# Fitting a minibinder to an archaeal DUF5752 protein

The binder covers a mixed surface on a DUF5752 family protein from Heimdallarchaeum: a proline-rich loop, neighboring aromatic and aliphatic side chains, and a stretch rich in acidic residues. The starting minibinder has 66 residues and meets this surface mainly through its fourth helix, with further contacts from its first and third.

Target sequence, possibly one domain of the protein: MTVNITEKEKIPLLSKPINPPFTFRDPENPSKIYGSALSLKELADILRYIPFFSIEYHTHRIDEDMTISSDLALWLKYVLNLDDLAKEVETIAQTYKGLELKEKLISLINSKLFEGG

Starting binder: MSARERRAEILADPAVQEVLAKIKDAEARGENLNPVSYAREKYGLSPDSIFVLLAEVEKLERERRQ

Predicted complex (target, then binder):
Amino acid sequence: MTVNITEKEKIPLLSKPINPPFTFRDPENPSKIYGSALSLKELADILRYIPFFSIEYHTHRIDEDMTISSDLALWLKYVLNLDDLAKEVETIAQTYKGLELKEKLISLINSKLFEGG
Amino acid sequence: MSARERRAEILADPAVQEVLAKIKDAEARGENLNPVSYAREKYGLSPDSIFVLLAEVEKLERERRQ
Repeated sequence: MTVNITEKEKIPLLSKPINPPFTFRDPENPSKIYGSALSLKELADILRYIPFFSIEYHTHRIDEDMTISSDLALWLKYVLNLDDLAKEVETIAQTYKGLELKEKLISLINSKLFEGG
Repeated sequence: MSARERRAEILADPAVQEVLAKIKDAEARGENLNPVSYAREKYGLSPDSIFVLLAEVEKLERERRQ
């Protein structure tokens, strides 16, 4: 079932592939890590425990040309190959901040897992 | 070093620029190249470099849509 989403590549549970995990860092101390996820399921499992300001930092990152980027959306799109979900995350990030952002993202990601079931 | 300065250093890396060029060529041919797999397997790029690369790839996609 979950294998269908990753048909191009199987993701073995016992020896997870070396993908860049998504790591939630502190905006003022980047060496402080609040959690990491290698999959959508792992992201959903930990997201409620990540401080809202870390989530906000990783969804509103300012690039060198002053463009705002969402690291989380990039991870979803290019690492997990979840393009539609990544676009929804970008829309939420442009609309919400703080705790509302966190709750909207939790709700979104959980709903996507139920759809994939 | 600031996050912006680190990003600029990563973008200056010829390996990162070569991966970007390869991705641009593949998109022009209509091919679906996975930039993460390519960057990791062919060039051994670190996670930090991969995310900087992905932000640039996304910019290229936005530019093509315009």

All structures here are predicted, and the binding outcomes are computed from their interfaces rather than measured. Each design is made from, and compared with, the parent sequence, meaning the best one so far. Substitutions always refer to the binder.

## Design 1: L54W

Q: What does L54W do in helix 4?

A: It is predicted to destabilize the complex. The original leucine rests against the target's Leu74 and Tyr78, whereas the tryptophan variant has no reliable placement on the target. The large indole ring may not fit a space that suits leucine. The parent sequence stays.

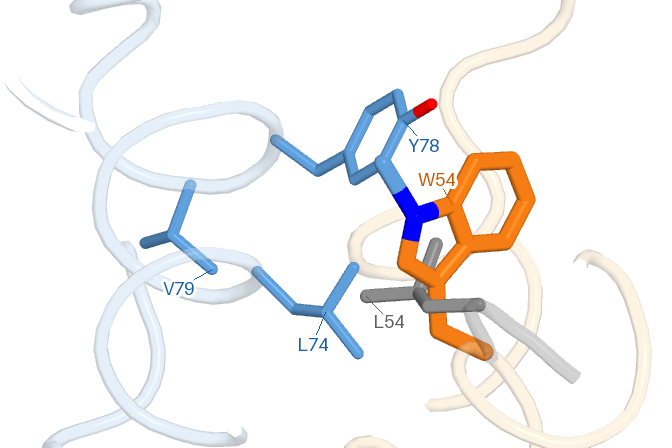
L54W near target Leu74, Tyr78 and Val79, with the old side chain gray, the new one orange and target residues blue. In every panel, a dashed line is a polar contact in that particular model; some don't hold up in repeat predictions, and the text doesn't count them.

## Design 2: A55L and E58R

Q: How do A55L and E58R, both in helix 4, fare together?

A: This design is expected to be a weaker binder and is set aside. Binder Ala55 only grazes target Leu74. Binder Glu58 lies against that leucine, forms a salt bridge with target Lys77 and hydrogen-bonds to target Tyr78, though it also sits near the target's acidic Glu90. Arginine could turn the attraction to Lys77 into repulsion, but the new arrangement is uncertain and neither substitution is tested alone.

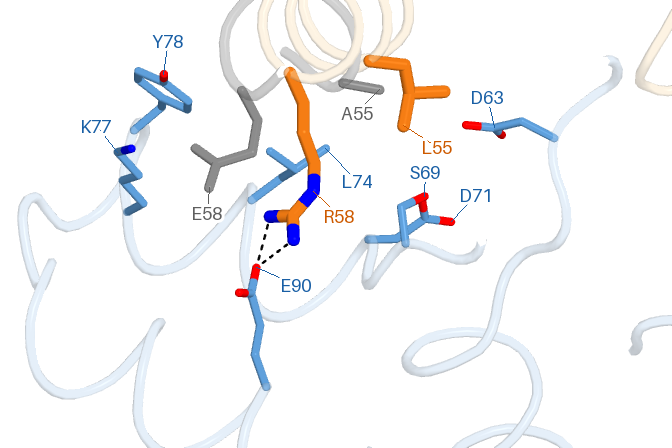
E58R and A55L with target Asp71, Leu74, Lys77, Tyr78 and Glu90.

## Design 3: K59Y

Q: What follows from K59Y in helix 4?

A: Predicted stability is about the same, so the parent sequence remains. The lysine touches target Asp63 and pairs with target Asp65. Tyrosine cannot form that salt bridge, and without a dependable model of the variant, the lack of a penalty is unexplained.

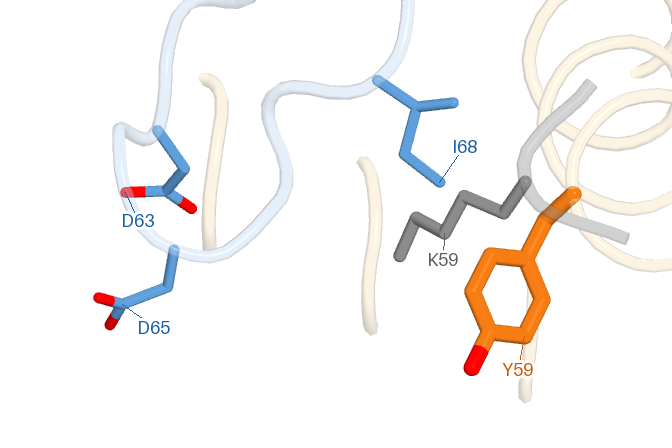
K59Y beside target Asp63, Asp65 and Ile68.

## Design 4: R4H

Q: How does R4H in helix 1 compare?

A: It is expected to bind about as well and is not kept. Histidine leans on target Glu64 just as arginine does. The arginine makes no salt bridge in this arrangement, which may be why its charge is dispensable here.

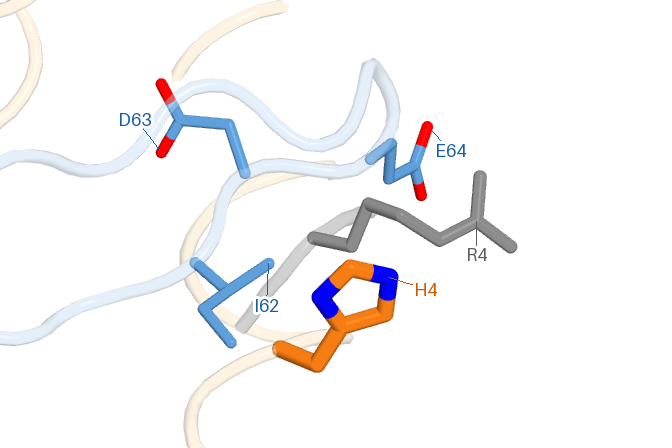
R4H alongside target Ile62, Asp63 and Glu64.

## Design 5: F51W and V57N

Q: What happens with F51W and V57N in helix 4?

A: Little change in stability is predicted, and neither is retained. Binder Phe51 sits against target Phe22 and Trp75, and binder Val57 against target Tyr78. The substitutions enlarge one hydrophobic side chain and make the other polar, but the model is too uncertain to show where either settles.

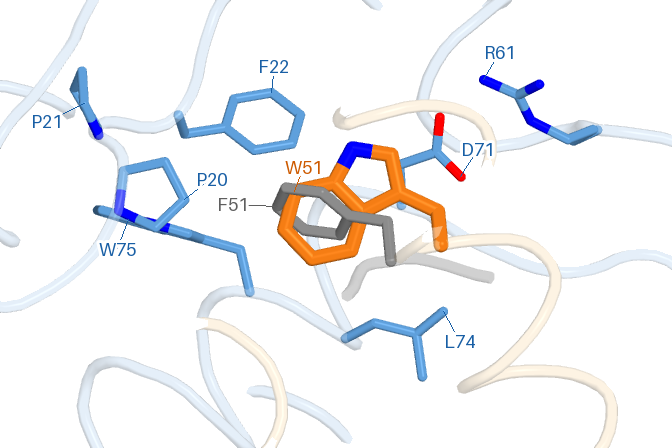
F51W among target Pro20, Phe22, Leu74 and Trp75.

## Design 6: M1Q

Q: What is the effect of M1Q at the binder's N-terminus?

A: Expected binding is essentially unchanged, as is the parent sequence. Neither methionine nor glutamine keeps a consistent hold on the target. The binder's modelled position shifts, for reasons the contacts do not reveal.

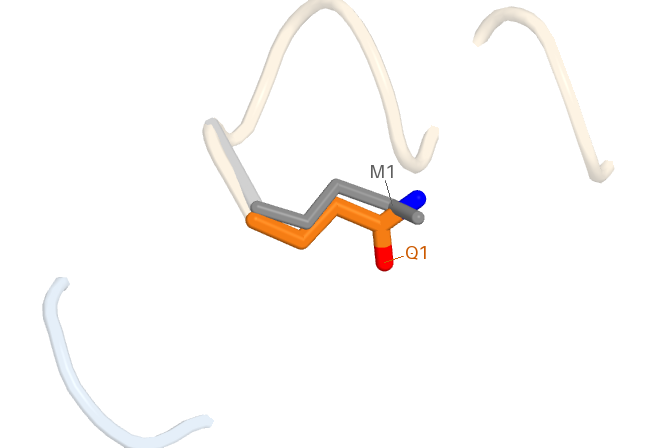
M1Q, with the old binder laid onto the new pose and no target residue close enough to draw.

## Design 7: R40M

Q: How does the complex respond to R40M in helix 3?

A: Its predicted stability stays about level, and arginine remains. That arginine hydrogen-bonds to the backbone of target Ile18. Methionine instead nestles against target Ile18 and Pro20, while binder Glu41 also reaches Ile18. The nonpolar contact may make up for the lost hydrogen bond.

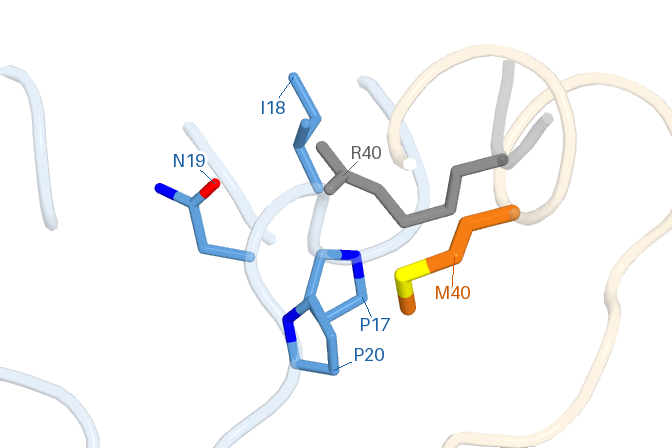
R40M by target Pro17, Ile18, Asn19 and Pro20.

## Design 8: R40D and E58D

Q: What comes of pairing R40D in helix 3 with E58D in helix 4?

A: The pair is expected to bind much like the parent sequence and is not adopted. Aspartate at binder position 40 cannot donate arginine's hydrogen bond to target Ile18. At position 58 it preserves the charge that complements target Lys77, with less reach. No trustworthy pose shows which contacts survive.

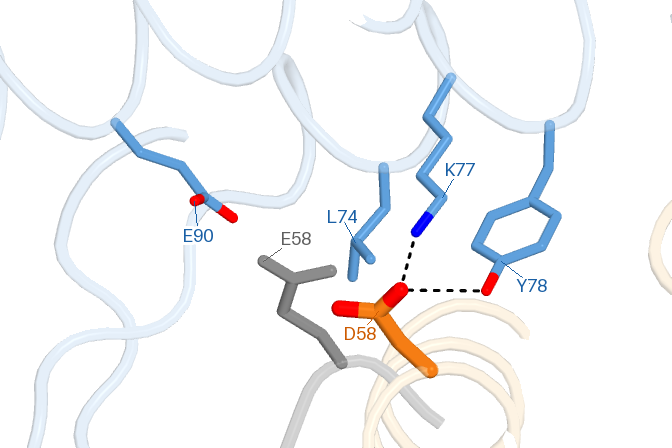
E58D near target Leu74, Lys77, Tyr78 and Glu90.

## Design 9: F51Y and E61D

Q: Where do F51Y and E61D leave helix 4?

A: They are predicted to leave stability about where it was, and neither is carried forward. Tyrosine keeps phenylalanine's contacts with target Phe22 and Trp75. The shorter aspartate holds the salt bridge to target Lys77 but loses glutamate's hydrogen bond to target Tyr78. Preserving the ring and the charge seems enough to break even.

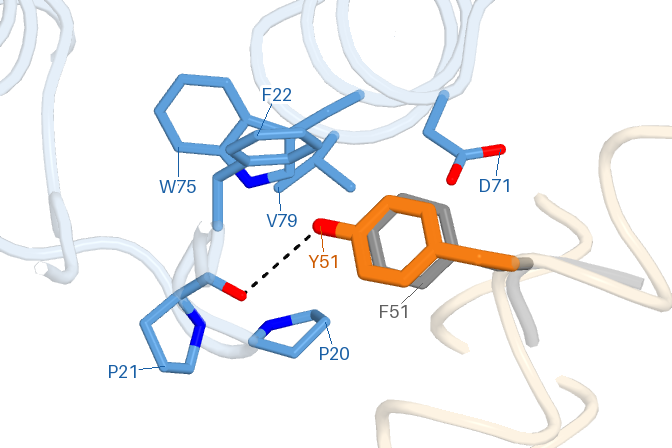
F51Y with target Pro20, Phe22, Trp75 and Val79.

## Design 10: I50L and A55Q

Q: What do I50L and A55Q do in helix 4?

A: The design is expected to be a comparable binder, so the parent sequence stands. Leucine touches target Pro20 as isoleucine does. Glutamine reaches farther than alanine, resting on target Leu74 and hydrogen-bonding to target Asp71. Binder Phe51 also meets Asp71, but binder Pro47 leaves target Pro20. Added contacts need not produce a net gain.

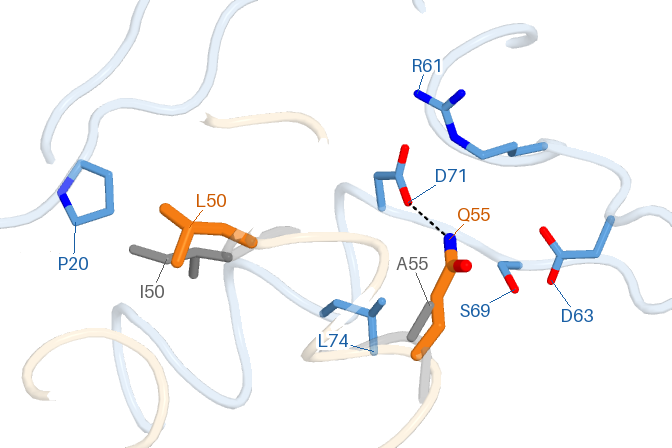
A55Q and I50L near target Pro20, Asp71 and Leu74.

## Design 11: P47T

Q: How does P47T in helix 4 turn out?

A: No appreciable change in stability is predicted, and proline stays. Both side chains lie against target Pro20, suggesting that this contact does not specifically require a proline ring on the binder.

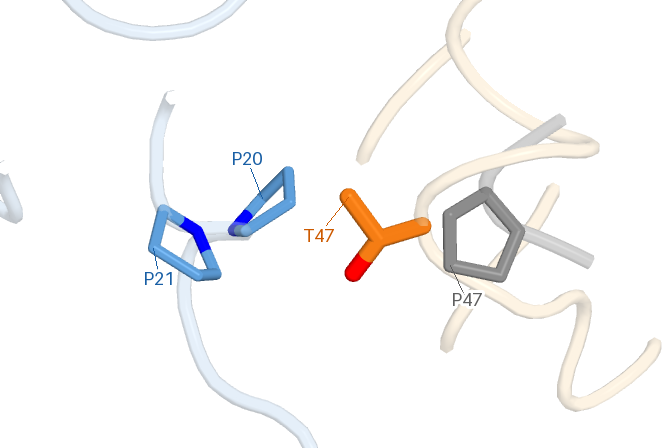
P47T next to target Pro20 and Pro21.

## Design 12: R7Y

Q: What does R7Y mean for helix 1?

A: Expected binding remains similar, and the substitution is dropped. The arginine forms a salt bridge with target Asp63 but lies near the positive target Arg61. Removing its charge could cancel both an attraction and a repulsion, although tyrosine's placement is too doubtful to confirm this.

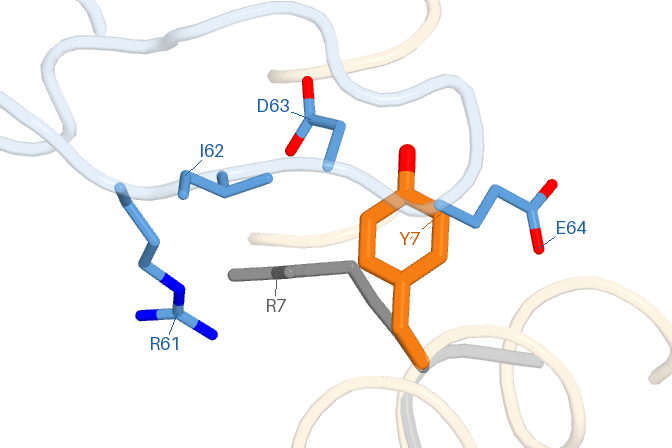
R7Y near target Arg61, Ile62, Asp63 and Glu64, with the variant laid onto the earlier design's pose.

## Design 13: A8R

Q: What is the effect of A8R in helix 1?

A: It is predicted to stabilize the complex greatly, and this design becomes the parent sequence. Alanine has no lasting contact with the target, while the long, positive arginine forms a salt bridge with target Glu64. The binder shifts, its Arg4 also pairs with Glu64, and its Lys59 meets target Thr67. The gain probably reflects both charge complementarity and this repositioning.

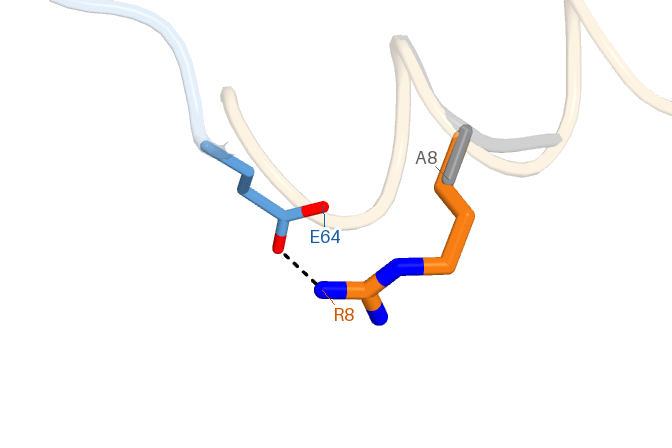
A8R and target Glu64, with the old binder laid onto the new pose.

## Design 14: F51M

Q: How does F51M in helix 4 fare?

A: This design is expected to be a much stronger binder, so methionine joins the parent sequence. Phenylalanine now touches target Pro20, Phe22 and Trp75. Methionine keeps the aromatic partners but not Pro20, and binder Arg6 gains contact with target Pro30. A flexible hydrophobic chain may fit these rings better than another rigid ring, though the contacts alone do not explain so large a gain.

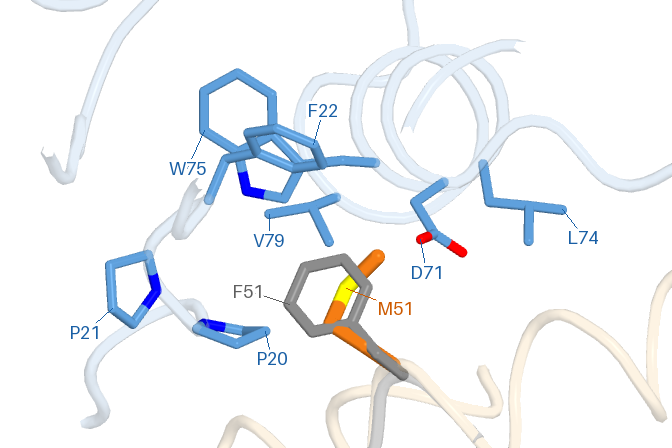
F51M among target Pro20, Phe22, Leu74, Trp75 and Val79.

## Design 15: S2T and A3E

Q: What happens with S2T in the N-terminal loop and A3E in helix 1?

A: Together they are predicted to stabilize the complex, and both enter the parent sequence. Threonine, like serine, only brushes the target. Where alanine merely skims target Pro27, Pro30 and Tyr57, glutamate settles against them, and its backbone hydrogen-bonds to that of Pro27.

Binder Arg7 trades its salt bridge with target Asp63 for one with Asp71, binder Arg6 meets target Arg25, and binder Met51 reaches target Pro20. Closer seating of helix 1 plausibly helps, but the credit belongs to the pair.

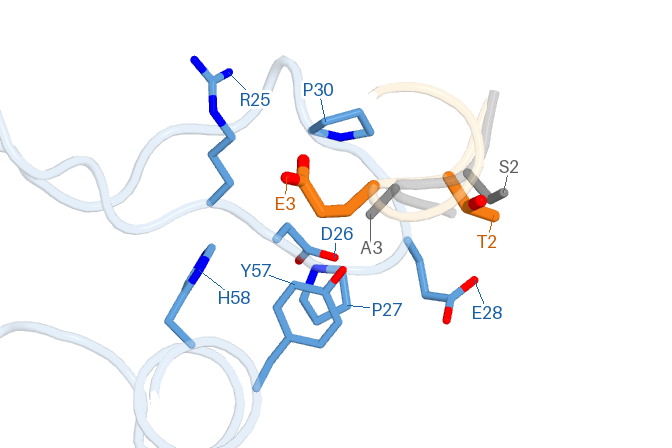
A3E and S2T by target Pro27, Glu28, Pro30 and Tyr57.

## Design 16: R6I and M51A

Q: What follows from R6I in helix 1 with M51A in helix 4?

A: A much weaker binder is expected, and the parent sequence is kept. Binder Arg6 lies against target Pro30 and Arg25, despite sharing the latter's charge. Binder Met51 contacts target Pro20, Phe22 and Trp75, where alanine would probably leave a gap. The variant has no convincing pose, and the loss cannot be assigned to either substitution.

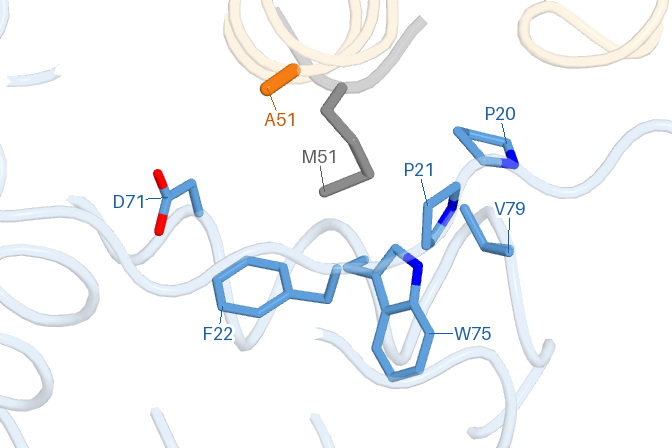
M51A near target Pro20, Phe22, Trp75 and Val79.

## Design 17: D48E and L54Q

Q: How do D48E and L54Q in helix 4 compare?

A: They are predicted to destabilize the complex severely and are discarded. Binder Asp48 forms a salt bridge with target Arg25, and binder Leu54 rests on target Tyr78. Glutamate lengthens the acid, while glutamine puts a polar amide at a hydrophobic contact. Either could disturb the fit, and the uncertain model cannot separate them.

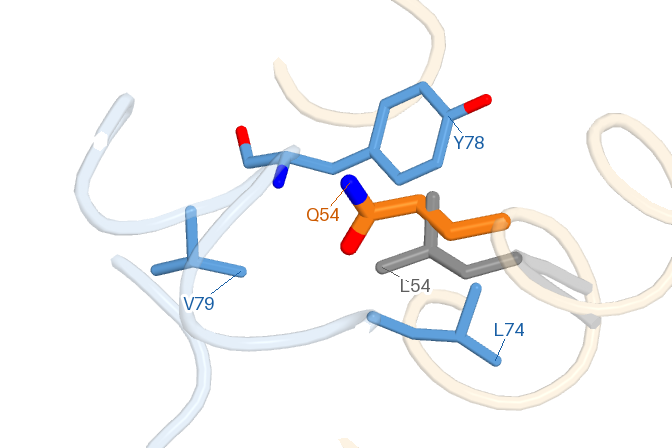
L54Q beside target Leu74, Tyr78 and Val79, with the variant laid onto the earlier design's pose.

## Design 18: E63A

Q: What does E63A do in helix 4?

A: Predicted stability hardly moves, and glutamate stays. Neither side chain consistently touches the target, so removing this charge appears to cost the interface little.

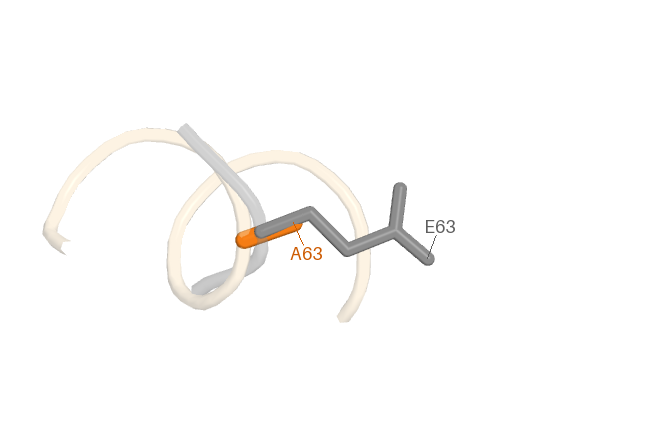
E63A, with no target residue close enough to draw.

## Design 19: E27A

Q: How does E27A in helix 2 fare?

A: It is expected to bind about equally well, leaving the parent sequence in place. This position makes no regular contact with the target as either glutamate or alanine, consistent with its small effect.

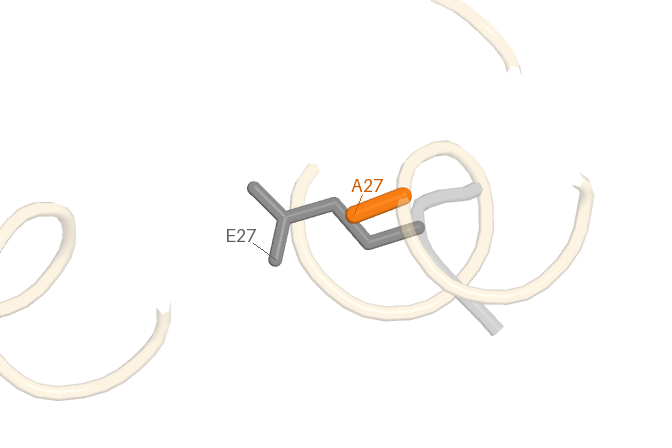
E27A, with no target residue near enough to be shown.

## What this target wants from a binder

The best design overall is design 15, which carries S2T, A3E, A8R and F51M and is expected to be a much stronger binder than the starting sequence.

Final binder: MTERERRREILADPAVQEVLAKIKDAEARGENLNPVSYAREKYGLSPDSIMVLLAEVEKLERERRQ

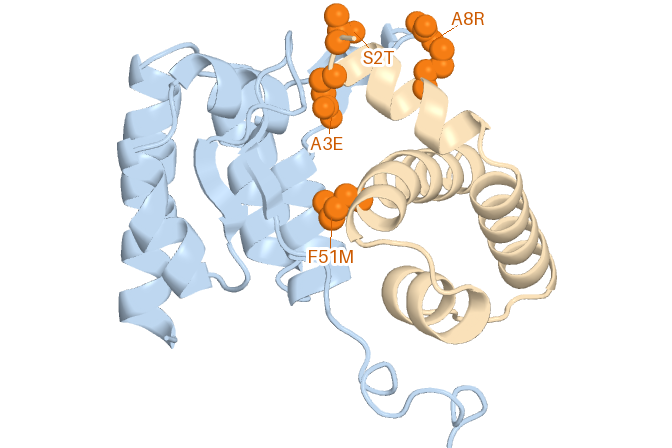
The final complex, with the target pale blue, the binder pale orange and side chains that differ from the start as orange spheres.

The predictions favor a fitted hydrophobic center. At binder position 51, flexible methionine is preferred to phenylalanine against target Phe22 and Trp75. Binder Leu54, Val57, Pro35 and Val36 surround target Tyr78, while binder Pro47 and Ile50 cover target Pro20.

Around this center, they favor complementary charges, most clearly arginine at binder position 8 facing target Glu64. The final model also pairs binder Arg7 with target Asp71, Asp48 with target Arg25, Glu58 with target Lys77, Lys59 with target Asp63 and Asp65, and Arg62 with target Glu90, though their individual value is not established. Threonine and glutamate at binder positions 2 and 3 are favored together, beside the target's Pro27 loop.

The predictions argue against tryptophan at binder position 54, and against the combinations A55L with E58R, R6I with M51A, and D48E with L54Q. The substitutions tried away from the interface offer no predicted benefit.